# Fitting an antibody to acetaldehyde dehydrogenase

The target is a bacterial acetaldehyde dehydrogenase, possibly just one domain of it, and the binder is an antibody Fv. Structures here are modeled and every effect on binding is a prediction, with nothing measured. Numbering runs sequentially along each chain.

Target: MSKRKVAIIGSGNIGTDLMIKILRHGQHLEMAVMVGIDPQSDGLARARRMGVATTHEGVIGLMNMPEFADIDIVFDATSAGAHVKTMPLYAKRNRIFA

Starting design: VH: QVQLVQSGAEVKKPGSSVKVSCKASGYTSNRFAINWVRQAPGQGLEWMGEIEMYSGYTYYNEKFKAKATITADKSTSTAYMELSSLRSEDTAVYYCARNSGPAIEAFAYWGQGTTVTVSS VL: DIQMTQSPSSLSASVGDRVTITCRASQDIDDDLNWYQQKPGKAPKLLIYYADNLYSGVPSRFSGSGSGTDFTFTISSLQPEDIATYFCQQDGSAPLTFGGGTKVEIK

A model of the two together, with the target as the first chain:
Amino acid sequence: MSKRKVAIIGSGNIGTDLMIKILRHGQHLEMAVMVGIDPQSDGLARARRMGVATTHEGVIGLMNMPEFADIDIVFDATSAGAHVKTMPLYAKRNRIFA
Amino acid sequence: QVQLVQSGAEVKKPGSSVKVSCKASGYTSNRFAINWVRQAPGQGLEWMGEIEMYSGYTYYNEKFKAKATITADKSTSTAYMELSSLRSEDTAVYYCARNSGPAIEAFAYWGQGTTVTVSS
Amino acid sequence: DIQMTQSPSSLSASVGDRVTITCRASQDIDDDLNWYQQKPGKAPKLLIYYADNLYSGVPSRFSGSGSGTDFTFTISSLQPEDIATYFCQQDGSAPLTFGGGTKVEIK
């Protein structure tokens, strides 16, 4: 019955839209961390307004957060190239992409 | 259950500063943002900016970035907004507000408002 | 910044009348549109979120509709306690912006 904890890589429009869908409609998913690289991004600010933990230090920042240990799923909402480079780090521990 | 209680009304002279407080209680999550909204007499509502209480990260409406400094004390669950170099056009009611939870982004909880009057 | 244009700025109606208020966004905001009620001397009160969802405890005579740029707020049968100013607000993009408000009075 507990929801799976999710991190999203990318605080642009795609990542923000996915976060909102999880928060509004996710019956089996729960947001854990929104990950970006710009502390002044609108997507990170929106995540903070909604009470979602954030990092602006990318994947490395995510790996240093206490929430990381509990993440079940990581979505890559960045470009295809960035998605490939990020996945091997997470595939070892906590991985399902949509 | 969630309550936002603001500091009392202030009367200030031009050129001075004022610090308004907003104390939050009755919540279960340690991550939430306090938003500041102003309403000048006879005017609509303007969002000024926000602070996430746990991290202290702020995000400002550029219009107010030089006027307002938003801070927080997470040990007391209190957000602050300091307005500097007050002018008569800073006369307004200042509200703090937040959402009810992750599924609803809209501001379900509002403080009672703090009236700041700037007069010569 | 996303400009929210709300109309009318004021209206006067009889008890039992259907009241309609519109709000137009300067760009597509999907359904990231909220409606608030404000009575004199009081903080705003949330009525509707995500364009058409009624907030908990809000009477069913209040409703919202729309998406994209054009939004409508309706009171199906105006009651005396509905005298207030109503505001739309978008939260899809910072800075968060409000409409100019609609003052509703009983004639």

The antibody sits against a helical surface rich in arginine. Heavy-chain E50 forms a salt bridge with target R49, heavy-chain E105 with target R46 and R49, light-chain D32 with target R46, and light-chain D31 with target R24. Heavy-chain R31 pairs with target E67, while heavy-chain Y57 and Y59 and light-chain Y50 add aromatic packing. Each variant is built on the current lead, initially this design, and compared with it.

## CDR-H2 and the CDR3 loops

With heavy-chain E52L in place, predicted binding is much weaker than for the current lead. The glutamate packs against target R48, whereas the leucine variant has no reliable pose. An acid probably suits the arginine's positive surroundings better than a hydrocarbon does.

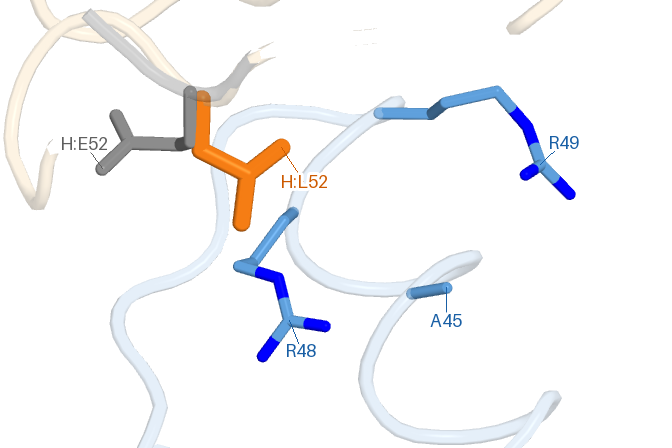
Heavy-chain E52L overlaid on the earlier pose near target A45, R48 and R49, with the old side chain gray, the new one orange and target residues blue. Dashes in these pictures mark polar contacts in a single prediction; only those that persist from model to model count as bonds in the text.

At a glance, light-chain S93N seems binding-neutral in the model. Serine only grazes target D42, and asparagine finds no lasting partner. A backbone hydrogen bond appears between heavy-chain T58 and target Q40, but the lead stays as it is.

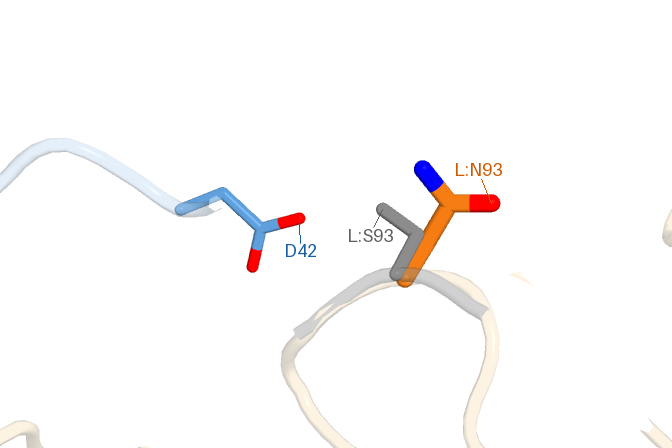
Light-chain S93N beside target D42.

Computed affinity following heavy-chain A103H and light-chain L96Q turns out far lower. In the lead, the alanine brushes target L23 and R24, and the leucine packs on target R49. The variant cannot be placed with confidence. Crowding by histidine or loss of nonpolar packing could each be responsible.

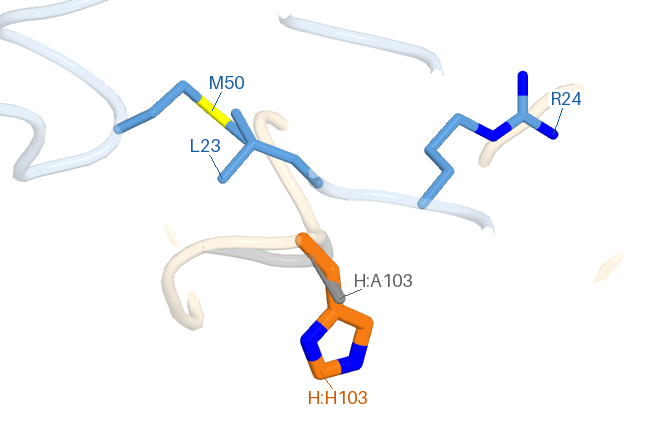
Heavy-chain A103H near target L23, R24 and M50.

Heavy-chain N30S with light-chain G92N strengthens predicted binding. Heavy-chain position 30 has no steady contact before or after. Light-chain position 92 goes from skimming target D42 and R46 to making a backbone hydrogen bond with R46. That bond is a plausible explanation, though neither change is tested alone. Both enter the lead.

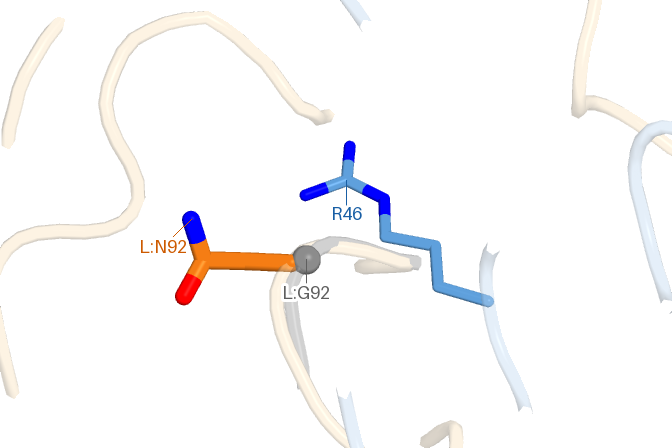
Light-chain G92N beside target R46.

The heavy-chain Y57R variant is expected to be a far worse binder than the current lead. Tyrosine packs on target R48 and H56 and hydrogen-bonds to H56. With arginine, no dependable pose emerges, perhaps because it removes the ring and brings positive charge close to R48.

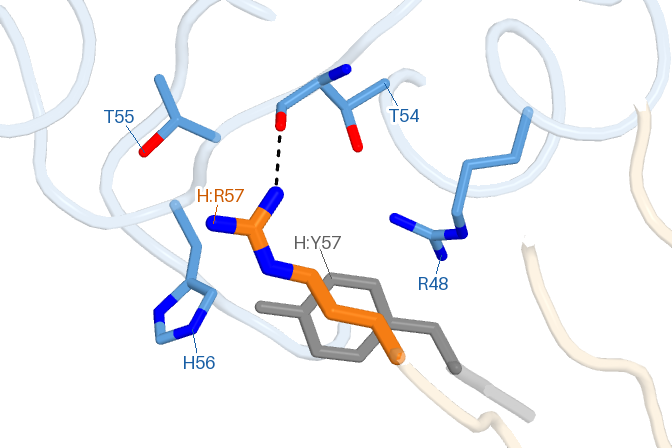
Heavy-chain Y57R with target R48, T54, T55 and H56.

With heavy-chain N99D/S100K, modeled binding is much weaker. Asparagine hydrogen-bonds to the backbone of target R49, while aspartate, lacking an amide donor, only grazes R49 and M50. Neither residue at position 100 holds a contact. Heavy-chain Y59 also loses its packing on target D42, and heavy-chain E105 its bridge to target R49. Either change could be behind the drop.

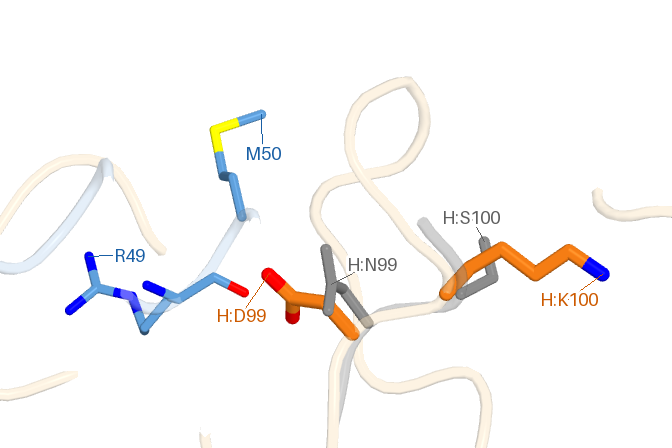
Heavy-chain N99D/S100K near target R49 and M50.

Light-chain S93N, now on the updated lead, seems to leave predicted binding about where it is. Serine and asparagine both make only glancing contact with target D42, suggesting a peripheral position. Serine stays.

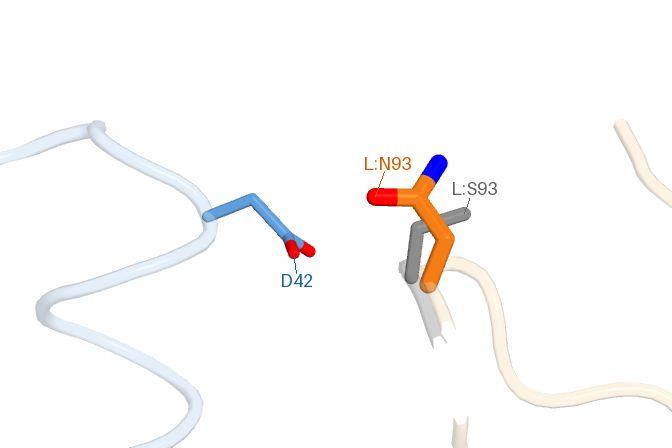
Light-chain S93N and target D42 in the updated design.

## CDR-H1 and the edge near target R24

Predicted affinity after heavy-chain R31L/A103W is far lower. The arginine packs on target G51 and A53 and bridges to target E67, and the alanine lies just against target L23 and R24. The variant has no trustworthy pose. Leucine cannot form the salt bridge and tryptophan may not fit, but their effects cannot be separated.

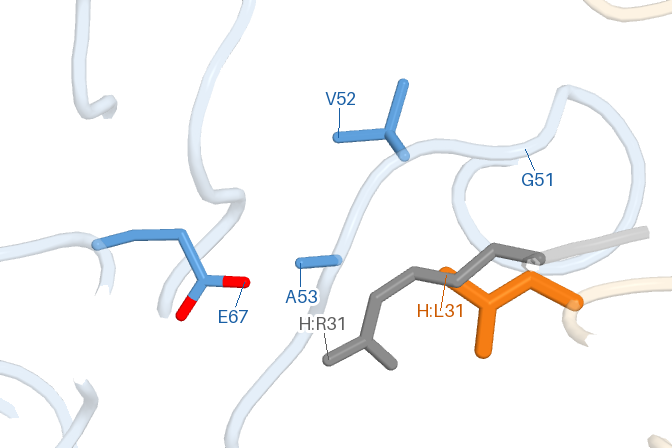
Heavy-chain R31L near target G51, V52, A53 and E67.

Heavy-chain R31M/F32Y weakens binding in the model. Methionine keeps the packing on target G51 and A53 but gives up the bridge to E67. Phenylalanine's faint contact with target R48 disappears with tyrosine. Both replacements of heavy-chain R31 are consistent with its charge mattering, although each comes with a second change.

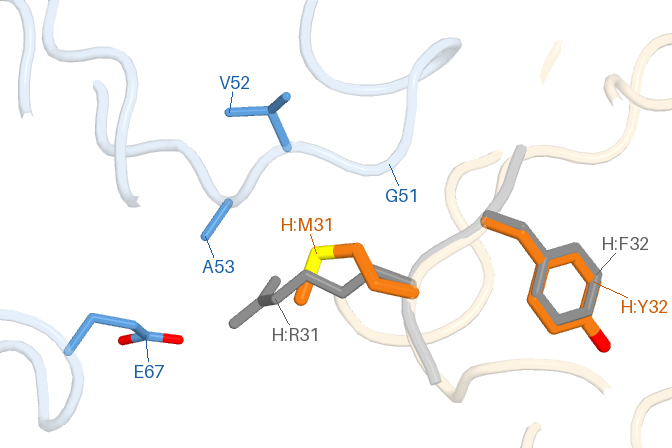
Heavy-chain R31M/F32Y with target G51, V52, A53 and E67.

Light-chain Y50T/L96M makes a worse predicted binder than the current lead. The short threonine scarcely reaches target R24, where tyrosine packed, while methionine preserves leucine's packing on target R49. Light-chain D32 gains a bridge to target R24. The missing ring is the likelier cost, though methionine may contribute.

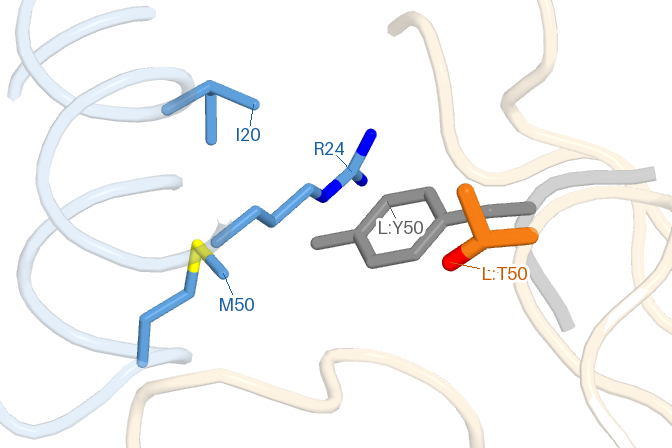
Light-chain Y50T near target I20, R24 and M50.

With heavy-chain T58N/A103L in place, computed binding is much weaker. Position 58 grazes target Q40 either way, and leucine brushes target L23 but no longer R24. Heavy-chain A33 loses its packing on target R49, as does heavy-chain Y59 on target D42. Every larger residue tried at heavy-chain 103 accompanies a steep drop, hinting at limited room, though none is tested alone.

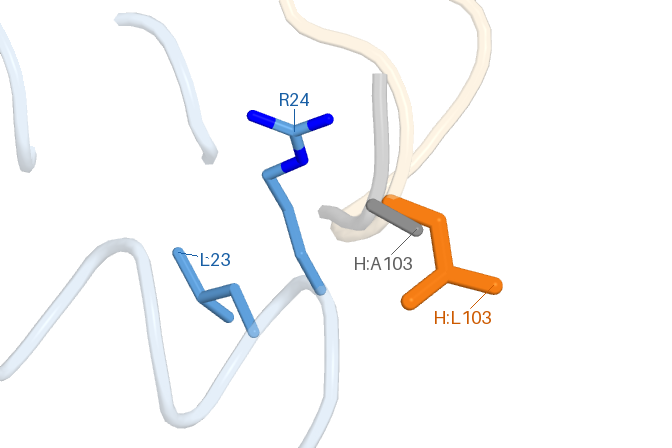
Heavy-chain A103L beside target L23 and R24.

Light-chain Y50R/S93N appears to hurt modeled binding. Since S93N alone is neutral on this lead, suspicion falls on the arginine, which still packs on target R24 but puts like charges together. Heavy-chain E105 switches a bridge from target R49 to R24, and light-chain D32 gains one to R24. Heavy-chain Y57 loses its hydrogen bond to target H56, and heavy-chain Y59 its packing on target D42.

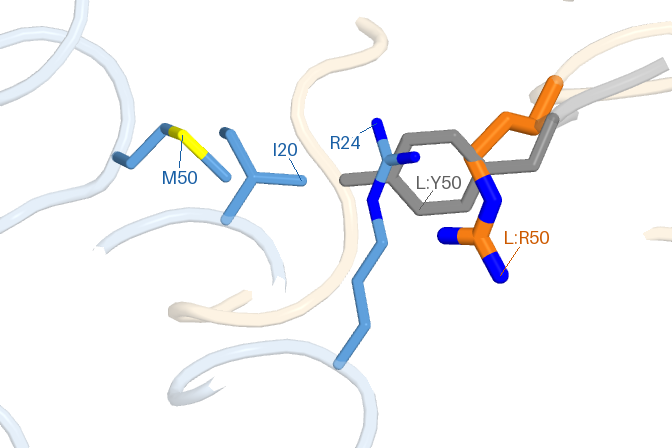
Light-chain Y50R near target I20, R24 and M50.

## Around target R46, R48 and R49

Expected affinity following heavy-chain E52N/Y57R comes out far lower. Both original residues pack on target R48, with tyrosine also engaging target H56, and the variant has no reliable pose. Y57R already causes a large drop alone, so this says little about asparagine except that it offers no rescue.

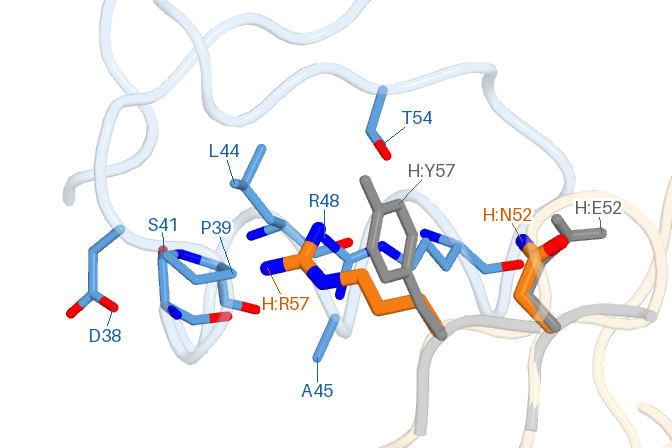
Heavy-chain E52N/Y57R overlaid on the earlier pose, with target residues including S41, A45, R48 and T54.

Light-chain D30K/D91M strengthens predicted binding. The aspartate at position 30 sits near the like-charged target D17, and lysine turns that encounter into a salt bridge. Position 91 only skims target R46 and R49 in either form. The charge reversal is the clearest explanation, but it is not isolated. Heavy-chain Y59 loses its packing on target D42 and heavy-chain E105 its bridge to target R49, so those contacts look dispensable here. Both changes are carried forward.

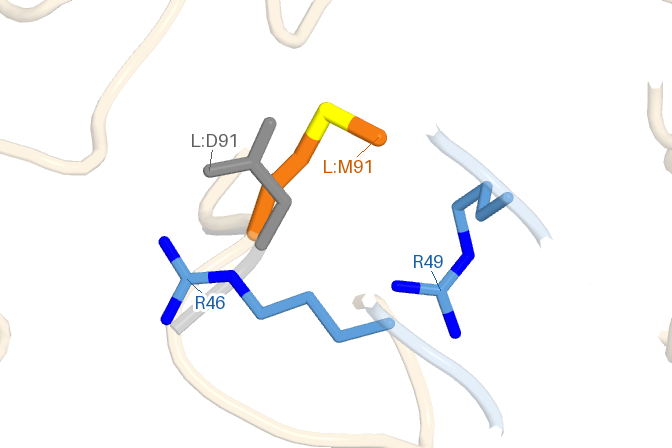
Light-chain D91M beside target R46 and R49.

The heavy-chain E50Y variant is modeled as a worse binder than the current lead. Tyrosine packs on target R48 and R49 and hydrogen-bonds to the backbone of target A45, but it cannot keep glutamate's salt bridge to R49. Heavy-chain E105 regains its bridge to R49, and heavy-chain P102 picks up target L23. However, the hydrogen bonds from heavy-chain N99 and light-chain N92 go, along with heavy-chain Y59's packing on target Q40. The ring seems to unsettle a polar network.

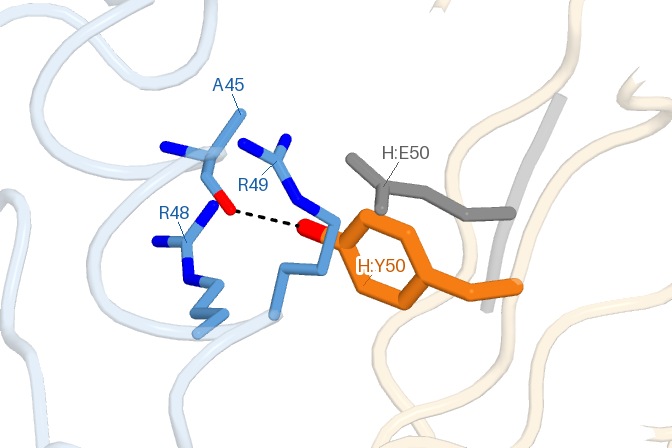
Heavy-chain E50Y with target A45, R48 and R49.

With heavy-chain E105L, predicted binding is much weaker. Leucine packs on target R46 and M50 just as glutamate does, but the salt bridge to R46 is gone. Because this is a single change that preserves packing, it strongly suggests that the negative charge matters.

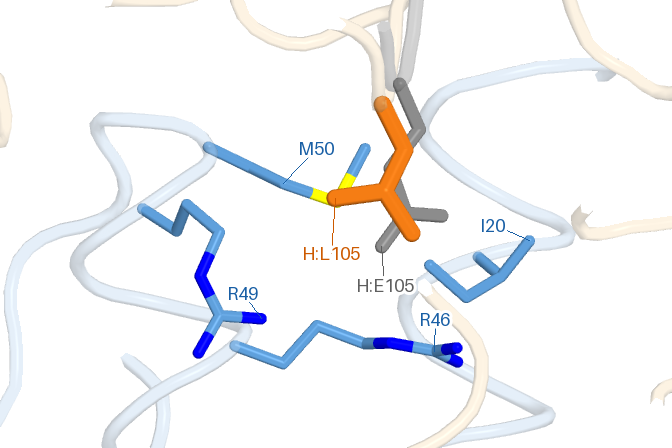
Heavy-chain E105L among target I20, R46, R49 and M50.

Heavy-chain G101S seems to help binding in the model. Glycine has no steady contact and serine only brushes target M50, so direct contact explains little. Elsewhere, heavy-chain F32 now packs on target M50 and G51, and heavy-chain A33 forms a backbone-to-backbone hydrogen bond with target R48. Heavy-chain E105 loses its packing on target R46 but keeps the salt bridge. Serine may restrict CDR-H3 in a way that helps CDR-H1 settle. The change joins the lead.

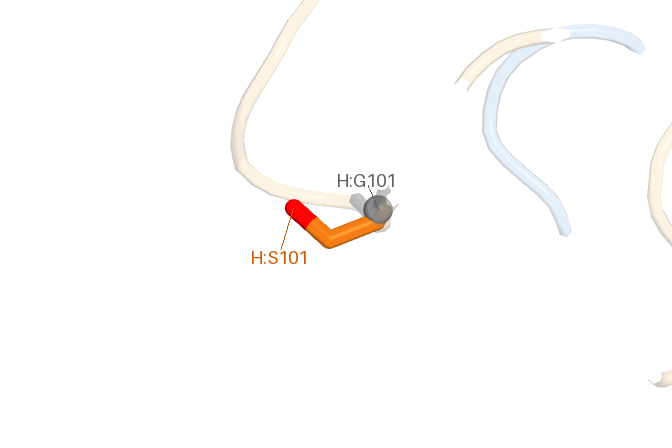
Heavy-chain G101S, with no target residue close enough to be drawn.

## The assembled interface

The best design overall carries heavy-chain N30S/G101S and light-chain D30K/D91M/G92N. It has a confidently modeled interface and is predicted to bind far better than the starting design.

Final design: VH: QVQLVQSGAEVKKPGSSVKVSCKASGYTSSRFAINWVRQAPGQGLEWMGEIEMYSGYTYYNEKFKAKATITADKSTSTAYMELSSLRSEDTAVYYCARNSSPAIEAFAYWGQGTTVTVSS VL: DIQMTQSPSSLSASVGDRVTITCRASQDIKDDLNWYQQKPGKAPKLLIYYADNLYSGVPSRFSGSGSGTDFTFTISSLQPEDIATYFCQQMNSAPLTFGGGTKVEIK

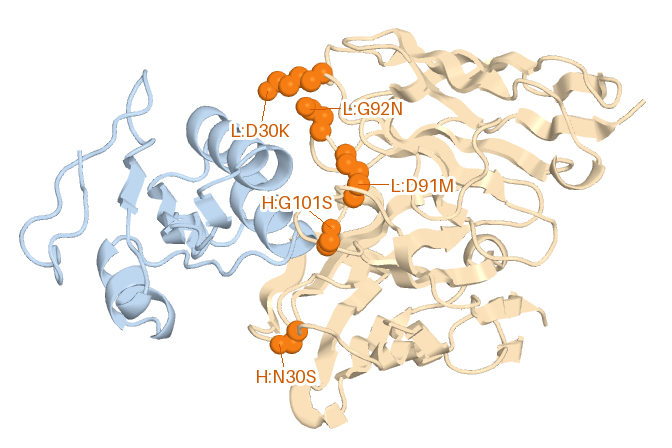
The final complex, with the target pale blue, the binder pale orange and the side chains that differ from the start as orange spheres.

## What this target wants

Above all, the predictions favor matched charges. Single changes support glutamates at heavy-chain 50, 52 and 105, facing target R49, R48 and R46 respectively. Paired changes suggest positive side chains at heavy-chain 31 and light-chain 30, opposite target E67 and D17. Light-chain D31 and D32 also form salt bridges, but are never varied.

The models prefer tyrosine at heavy-chain 57, against target R48 and H56, and probably at light-chain 50, against target R24. Serine beats glycine at heavy-chain 101. With less certainty, they favor asparagines at heavy-chain 99 and light-chain 92 for hydrogen bonding, leucine at light-chain 96 against target R49, and a small residue at heavy-chain 103. Light-chain 93 accepts serine or asparagine.

The predictions argue against placing arginine beside the target's arginines, adding bulk near target L23, and trading the central glutamates for hydrophobic or aromatic side chains, even ones that keep the packing.